Student: The target is the recombination protein NinB from Pseudomonadota, and the binder is an 80-residue minibinder. These are the two starting sequences.
Target, NinB: MSKRIFNLINEQVRRRAQEAIWEAPDGYRVTLCEQTRSLDQNAAQWPYLEGFAKQKQLCINGAMQWVTNDDWKDVLTACWNGEMRMALFDGKVIMMPQRTSNMGKKVFSEWMEFLVAMAAQSEVTPIYKTGPKHDQS
Binder, starting design: NNSGNLIVTFRIKEYMKKGVDEKEEKRIMKRMEDLMEETREKLKGFSEKDRKAVMAGLEQMRELLKPPLAYLKAKKKRLQ

The predicted pose of the binder on its target:
Amino acid sequence: MSKRIFNLINEQVRRRAQEAIWEAPDGYRVTLCEQTRSLDQNAAQWPYLEGFAKQKQLCINGAMQWVTNDDWKDVLTACWNGEMRMALFDGKVIMMPQRTSNMGKKVFSEWMEFLVAMAAQSEVTPIYKTGPKHDQS
Amino acid sequence: NNSGNLIVTFRIKEYMKKGVDEKEEKRIMKRMEDLMEETREKLKGFSEKDRKAVMAGLEQMRELLKPPLAYLKAKKKRLQ
């Protein structure tokens, strides 16, 4: 099973979305939702997550290690949900995040408020790109 | 001498909406310390490598708990 997402910004994309619906097997679900400024809002989280990635280490297998901003996102979303899990499995000890489905009811603005507060309390400063703007992430 | 797998979970979900006061914070930190000791007992029979790795992870979990608790303390003051 796969998901296809169409951002209906022009007629060509609209036609491709219609084609995909027509070709979909019986039992597929079609969901329509507003595309918000969430792409820009989603980008606002990454300087803070990069700040964590460059300024704090995470304990993995008993040793403090540098991890990615994606790894820190998983850990901090678990904190935001109020549930942290650690597992020893197959000789490895890892901090296990909750799945993104645990975030589905919370608004992004509340996540950003929490993330900014976490950074402040952890003495982590956001890291922004300083070069030419050639990347929209 | 190792015996397999272990999962340790710590939850403060009931406080995320209402926040915490200092009394609740102390209880939460006590619960964390109790979990660490309980886990140390469960680790009897595991290899020393696995015991050290698990306890190091729990120590970081305790440290990672402090910033959210500070956030929740500020939240409870605003909700008053």
Where do they meet?

Tutor: The binder's first strand, around Leu6 to Arg11, runs beside the target strand from Glu83 to Phe89, joined to it largely by backbone hydrogen bonds. The binder's second helix lies across hydrophobic target residues such as Met84, Met86, Leu88 and Val93, and its far end reaches target helix residues Phe114, Met118 and Gln121. Structures and binding effects here are all computed predictions; none is a laboratory measurement. Each mutant is compared with the template, meaning the best design so far.

Student: Start with p.Pro67Asn/p.Ala70Pro, on the second helix. Pro67 rests against the target's Met118 and Gln121, and Ala70 against Gln121. Does this pair reduce how well the binder holds onto the target?

Tutor: No, the predicted hold becomes firmer, so the mutant is the new template. Asn67 keeps both neighbours and adds a hydrogen bond to the target's Ser122, while Pro70 still meets Gln121. Asn has a polar side chain that can form such a bond and Pro does not, which may help. The edits arrive together, though, so neither earns the credit alone.

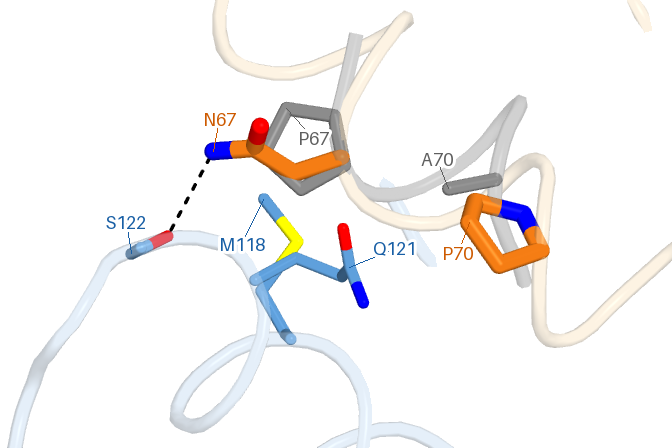
Close-up of p.Pro67Asn/p.Ala70Pro, with the old side chains gray, the new ones orange and target residues Met118, Gln121 and Ser122 blue. Dashes in these pictures mark polar contacts in a single prediction; the text counts only contacts that most of the models share.

Student: Next is p.Thr9Tyr/p.Tyr71Met. Thr9, on the strand, lies against the target's Glu83 and Arg85; Tyr71, late in the second helix, touches Glu113, Phe114 and Ala117. Does the pair affect how the binder binds?

Tutor: It seems to: predicted binding weakens greatly, and the template stays. The model can't place this mutant reliably, so there are no new contacts to interpret. Losing the aromatic ring at 71, beside Phe114, could hurt, as could the much larger side chain at 9, but the pair can't be separated.

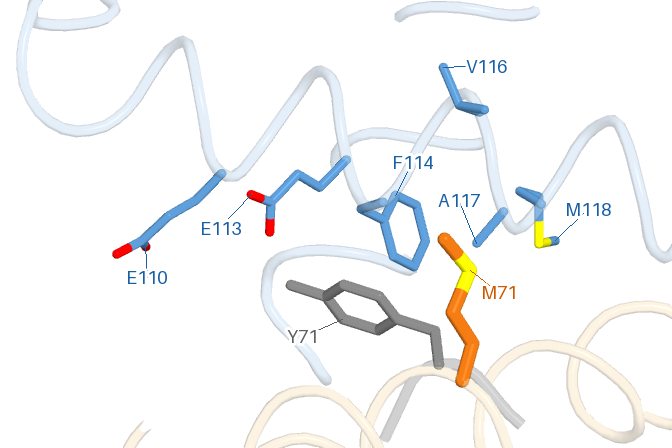
Close-up of p.Tyr71Met, with the mutant laid onto the earlier design's pose, near target residues Glu110, Glu113, Phe114, Val116, Ala117 and Met118.

Student: Now p.Phe46Asn/p.Asp50Val. Phe46 sits in a loop and Asp50 on the second helix, and both lean on the target's Leu88. Does the mutant bind less or more avidly than the template?

Tutor: Far less avidly, by prediction, so it is set aside. Again the mutant has no dependable placement. Asn is smaller and more polar than Phe, a likely poor partner for Leu88, but the share owed to Val50 is unknown.

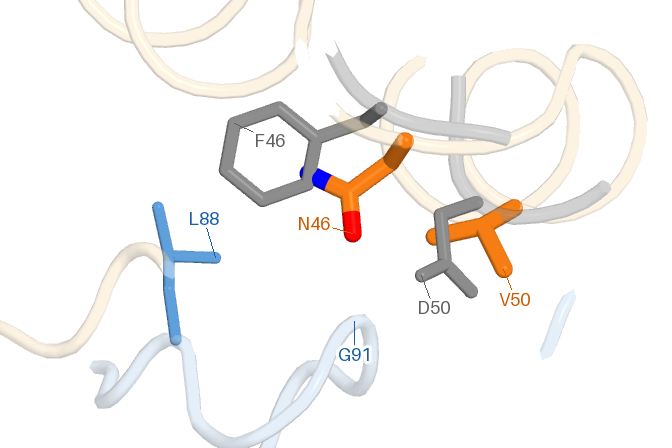
Close-up of p.Phe46Asn/p.Asp50Val, with target residues Leu88 and Gly91.

Student: Consider p.Phe10Tyr alone. Phe10 is on the strand, where its backbone hydrogen-bonds with that of the target's Met84. How does the mutant compare with the template in affinity?

Tutor: It matches the template closely in the prediction, and the template is kept. The pose does change. The backbone bonds from Leu6 to Leu88 and from Val8 to Met86 disappear, while Asn5 now pairs with Met86, Ile7 with Met84 and Thr9 with Gly82. Tyr10 itself only grazes the target's Cys79 and Gly82. The exchange of one set of backbone bonds for another may explain the even result.

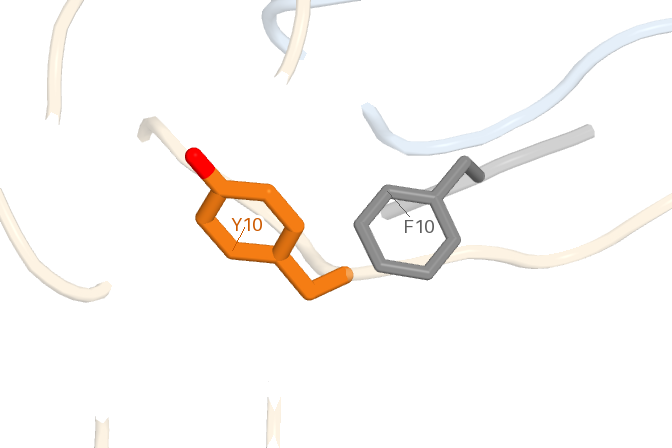
Close-up of p.Phe10Tyr, with the old binder laid onto the new pose and no target residue close enough to be drawn.

Student: p.Gly57Arg puts a long, charged side chain on the second helix. Gly57 has only light contact with the target's Cys59, Met86 and Met95. Is the edit neutral as far as binding goes?

Tutor: No, it's predicted to be strongly detrimental, and the template stands. Arg57 does press against the target's Met86 and Val93, and Leu64 gains Val75. But Gln60 loses its hydrogen bond to the backbone of the target's Gln57, and Asn67 loses Ser122. The likely problem is bulk in a place where the helix sits close to the target.

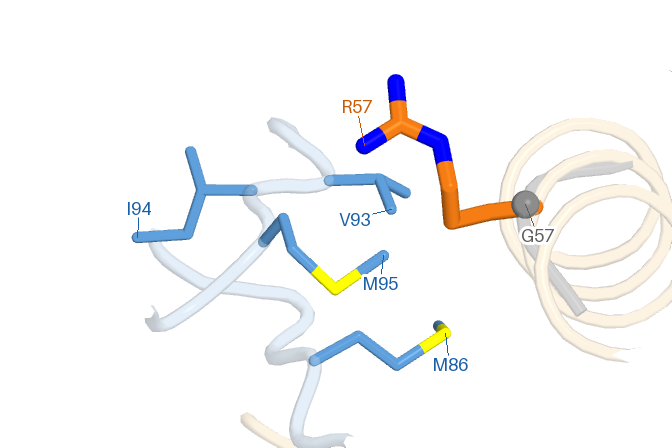
Close-up of p.Gly57Arg, with the old binder laid onto the new pose, near target residues Met86, Val93, Ile94 and Met95.

Student: Back to the strand with p.Ile7Leu/p.Arg11Asn. Ile7 lightly touches the target's Met86 and Ala87, while Arg11 forms a salt bridge with Glu83. Does this mutant bind more tightly than the template?

Tutor: No; predicted binding is weaker, and the template is unchanged. Leu7 now makes firmer contact with Ala87, and the binder's Arg78 gains a salt bridge with Glu113. Asn11, however, has only slight contact with Gly82 and Glu83. Asn carries no charge, so it can't replace the salt bridge, a plausible cause that this pair can't prove.

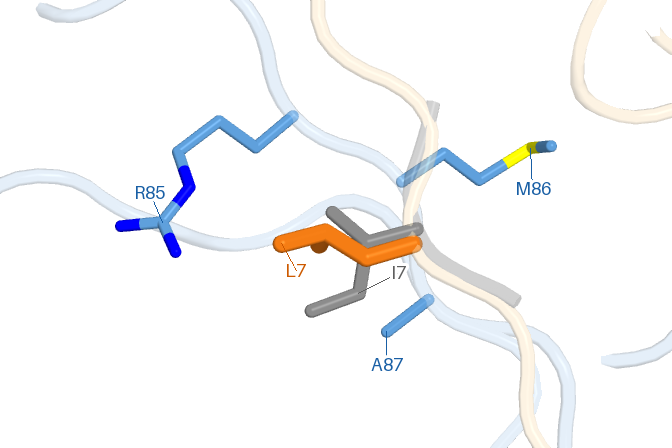
Close-up of p.Ile7Leu, with target residues Arg85, Met86 and Ala87.

Student: p.Val54Tyr is on the second helix, where Val54 lies against the target's Leu88 and Val93. Does this larger side chain reduce the hold?

Tutor: No, the hold is predicted to become firmer, and this mutant becomes the template. Tyr54 covers Met86, Ala87, Leu88 and Val93, and its side chain hydrogen-bonds to the backbone of Met86. Elsewhere, Ile7 settles on Ala87 and Arg78 pairs with Glu113. A large aromatic side chain with a polar hydroxyl probably suits this mostly hydrophobic patch with a backbone bond on offer.

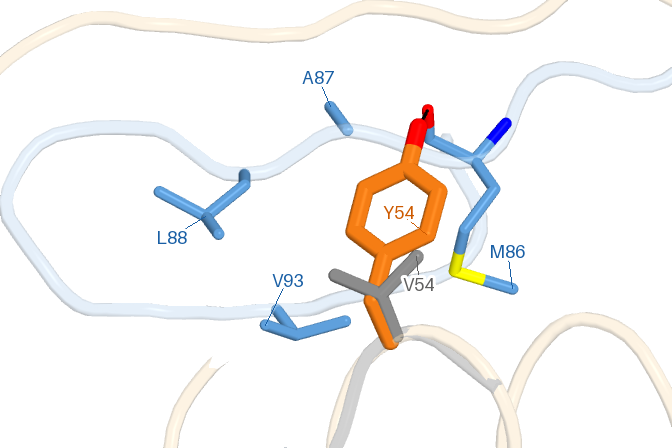
Close-up of p.Val54Tyr, with target residues Met86, Ala87, Leu88 and Val93.

Student: What about a much smaller change at 57, p.Gly57Ala? Gly57 still only skims Cys59, Met86 and Met95. Does it affect binding?

Tutor: It seems to: predicted binding weakens greatly, so the template keeps Gly57. Ala57 gains contact with the target's Met86, yet that doesn't help. Since both Ala and the far larger Arg do badly here, the likely reading is that any side chain crowds this spot.

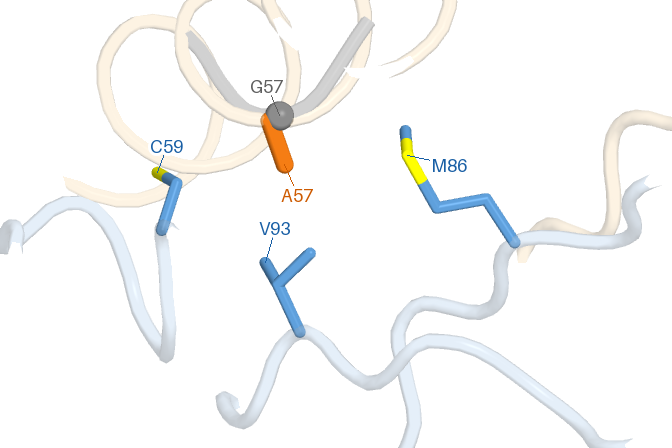
Close-up of p.Gly57Ala, with target residues Cys59, Met86 and Val93.

Student: p.Tyr54Lys exchanges the ring for a charged chain, where Tyr54 touches Met86, Ala87, Leu88 and Val93 and bonds to Met86's backbone. Less or more avid than the template?

Tutor: Far less avid, by prediction, and Tyr54 remains. Lys54 meets only the target's Gly91. The pose shifts too: Leu6 pairs with Met86 instead of Leu88, Val8 pairs with Met84, and Asn5 loses Phe89. A charged chain without a ring is probably a poor match for this hydrophobic patch.

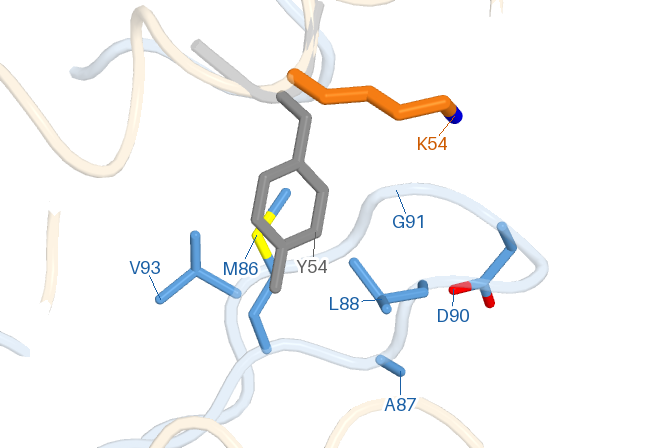
Close-up of p.Tyr54Lys, with target residues Met86, Ala87, Leu88, Asp90, Gly91 and Val93.

Student: Next door is p.Met55Phe. Met55 has no steady contact with the target. How does the mutant compare in affinity?

Tutor: It's predicted to match the template closely, and isn't carried forward. Phe55 has no steady target contact either, though neighbouring Ala56 now meets the target's Gly62. A side chain that doesn't engage the target probably has little direct influence on binding.

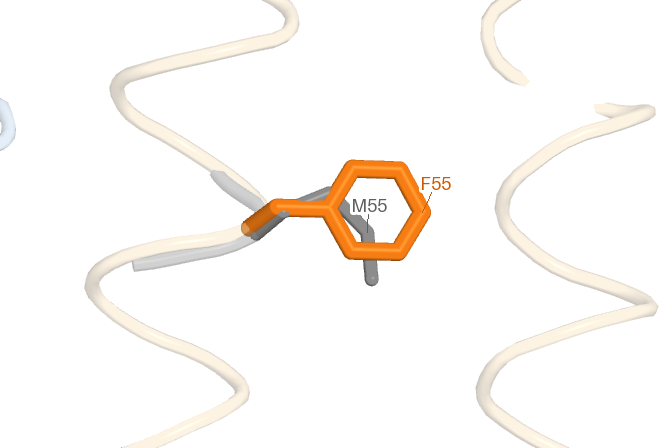
Close-up of p.Met55Phe, with no target residue close enough to be drawn.

Student: p.Asn67Asp adds a negative charge where Asn67 touches Met118 and Gln121 and hydrogen-bonds to Ser122. Is it neutral?

Tutor: Yes, neutral by prediction, and the template keeps Asn67. Asp67 preserves all three interactions, and Pro68 gains the target's Cys79. Asn and Asp are similar in size and both polar, which likely explains why either serves.

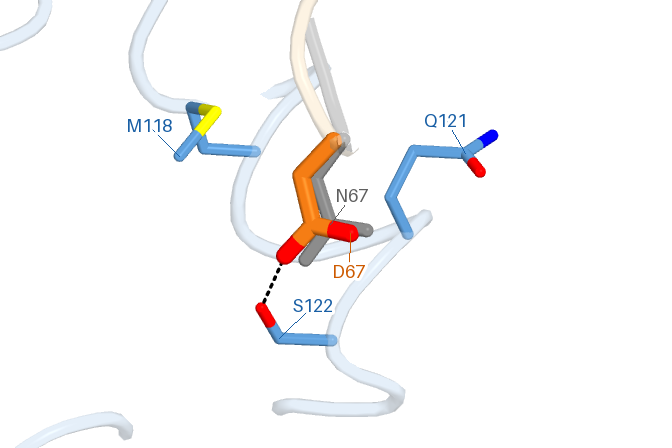
Close-up of p.Asn67Asp, with target residues Met118, Gln121 and Ser122.

Student: p.Met61Tyr is in the middle of the second helix. Met61 nestles among the target's Met84, Arg85, Met86 and Met95. Does the ring bind more tightly?

Tutor: No; binding is predicted to be much weaker, and Met61 stays. Tyr61 keeps Met84, Met86 and Met95, losing only Arg85, so the contacts don't account for so large a drop. Perhaps a rigid ring fits less well than a flexible Met.

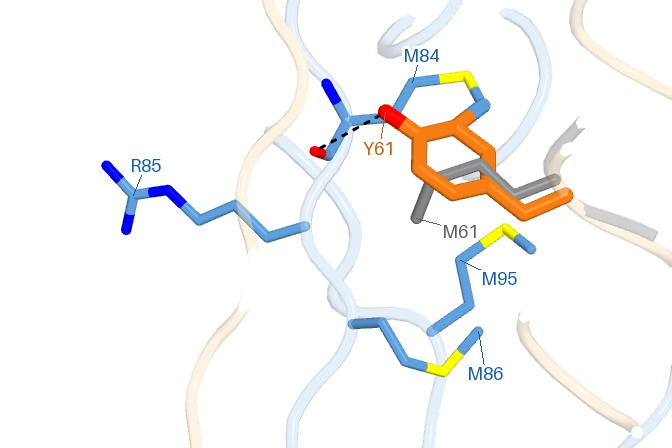
Close-up of p.Met61Tyr, with target residues Met84, Arg85, Met86 and Met95.

Student: Then p.Tyr54Met/p.Met61Trp changes two positions already discussed, each with the contacts just described. Does it reduce the hold?

Tutor: Yes, the predicted hold is greatly reduced, and the template survives. Met54 retains Met86 and Val93 but loses the hydrogen bond, Ala87 and Leu88. Trp61 touches Met84, Arg85 and Met86, but not Met95. Nearby, Leu64 loses Met84 and Met95, and Leu65 loses Met84. Trp's bulk may displace those neighbours, though the two edits can't be told apart.

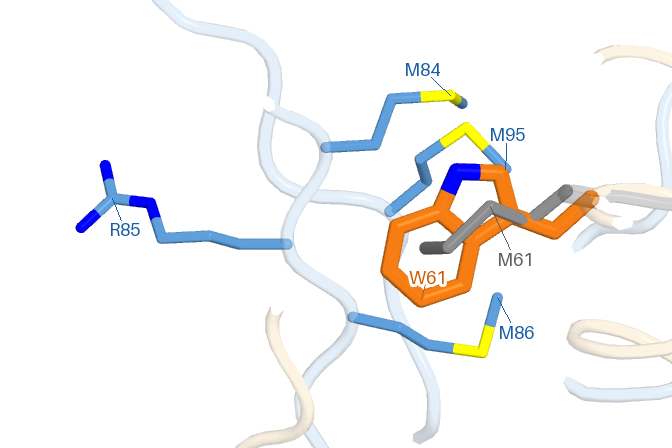
Close-up of p.Met61Trp, with target residues Met84, Arg85, Met86 and Met95.

Student: p.Arg11Asn now comes alone, without the change at 7. Arg11 still has its salt bridge with Glu83. Does the edit affect binding?

Tutor: It seems to: predicted binding weakens greatly, so Arg11 is retained. Asn11 only brushes the target's Asn81 and Gly82. With no other edit present, the loss belongs to this one, and the missing charge pairing with Glu83 is the likely reason.

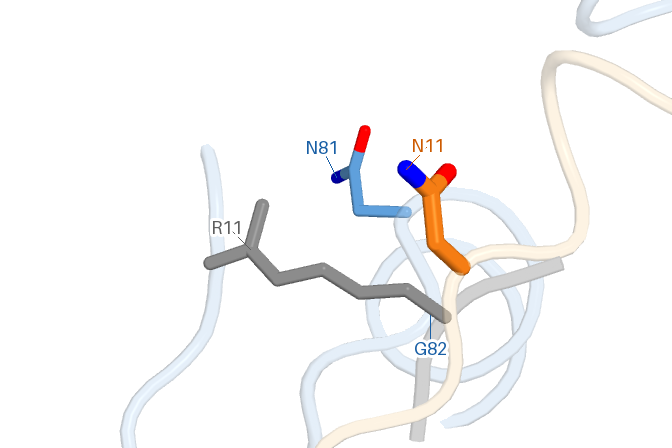
Close-up of p.Arg11Asn, with the old binder laid onto the new pose, near target residues Asn81 and Gly82.

Student: p.Pro68Met is near the end of the second helix, where Pro68 touches the target's Phe114 and Met118. Is the mutant less or more avid?

Tutor: More avid, by prediction, and it becomes the template. Met68 keeps both contacts and adds Cys79. Leu64 also reaches Cys79 but gives up Met84, and Met16 lets go of Phe114. A longer, flexible hydrophobic side chain probably fills this region better than Pro.

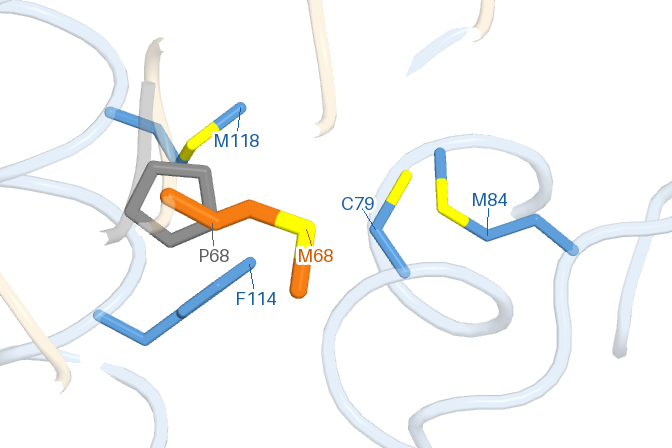
Close-up of p.Pro68Met, with target residues Cys79, Met84, Phe114 and Met118.

Student: Now p.Thr9Trp/p.Phe10Tyr. Thr9 lies against Glu83 and Arg85, and Phe10 makes its backbone bond with Met84. How does the pair compare with the template?

Tutor: It falls short in the prediction, and the template is kept. The strand shifts, with Asn5 pairing with Met86, Ile7 with Met84 and Trp9 with Gly82. Trp9 also lies against Gly82 and Met84, while Tyr10 barely meets Cys79 and Gly82. Asn5 loses Phe89 and its bond to the backbone of Asp90. Tyr10 alone is roughly neutral in an earlier template, so the bulky Trp9 is a suspect, not a proven cause.

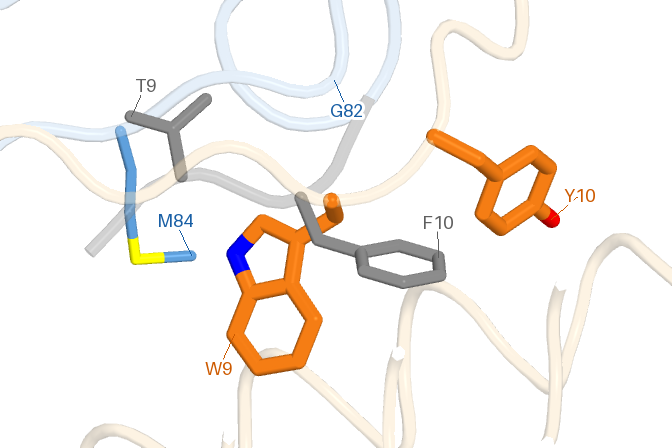
Close-up of p.Thr9Trp/p.Phe10Tyr, with the old binder laid onto the new pose, near target residues Gly82 and Met84.

Student: Which design is best overall?

Tutor: The p.Pro68Met mutant, which also carries Tyr54, Asn67 and Pro70. It is predicted to bind far better than the starting design, though whether it really binds is unknown.
Final binder: NNSGNLIVTFRIKEYMKKGVDEKEEKRIMKRMEDLMEETREKLKGFSEKDRKAYMAGLEQMRELLKNMLPYLKAKKKRLQ

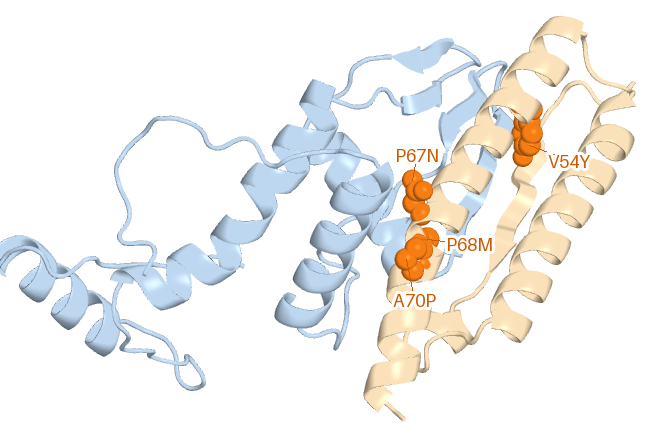
The whole final complex, with the target pale blue, the binder pale orange and the side chains that differ from the start shown as orange spheres.

Student: So what does this target want from a binder?

Tutor: The predictions favor a strand that pairs with the target's Glu83 to Phe89 strand, with a positive Arg11 to meet Glu83. On the helix, they favor a large aromatic with a hydroxyl at 54, over Met86 to Val93, where Val is weaker and Lys much weaker. They favor flexible Met at 61, since Tyr does badly and Trp does too, though only alongside another edit. Position 57 should stay Gly, because even Ala is costly. Toward the helix's end, a small polar residue at 67, Asn or Asp, suits Ser122, and Met at 68 suits the hydrophobic residues Cys79, Phe114 and Met118.

Some advice is less certain. Keeping Phe46, Asp50 and Tyr71 looks prudent, but each is tested only within a losing pair. Large aromatics at 9 also appear only in losing pairs, and Pro70 only beside Asn67. Position 55, away from the target, tolerates Phe. Above all, avoid judging an edit by added contacts alone: at 57, both replacements touch more of the target and are predicted to bind far worse.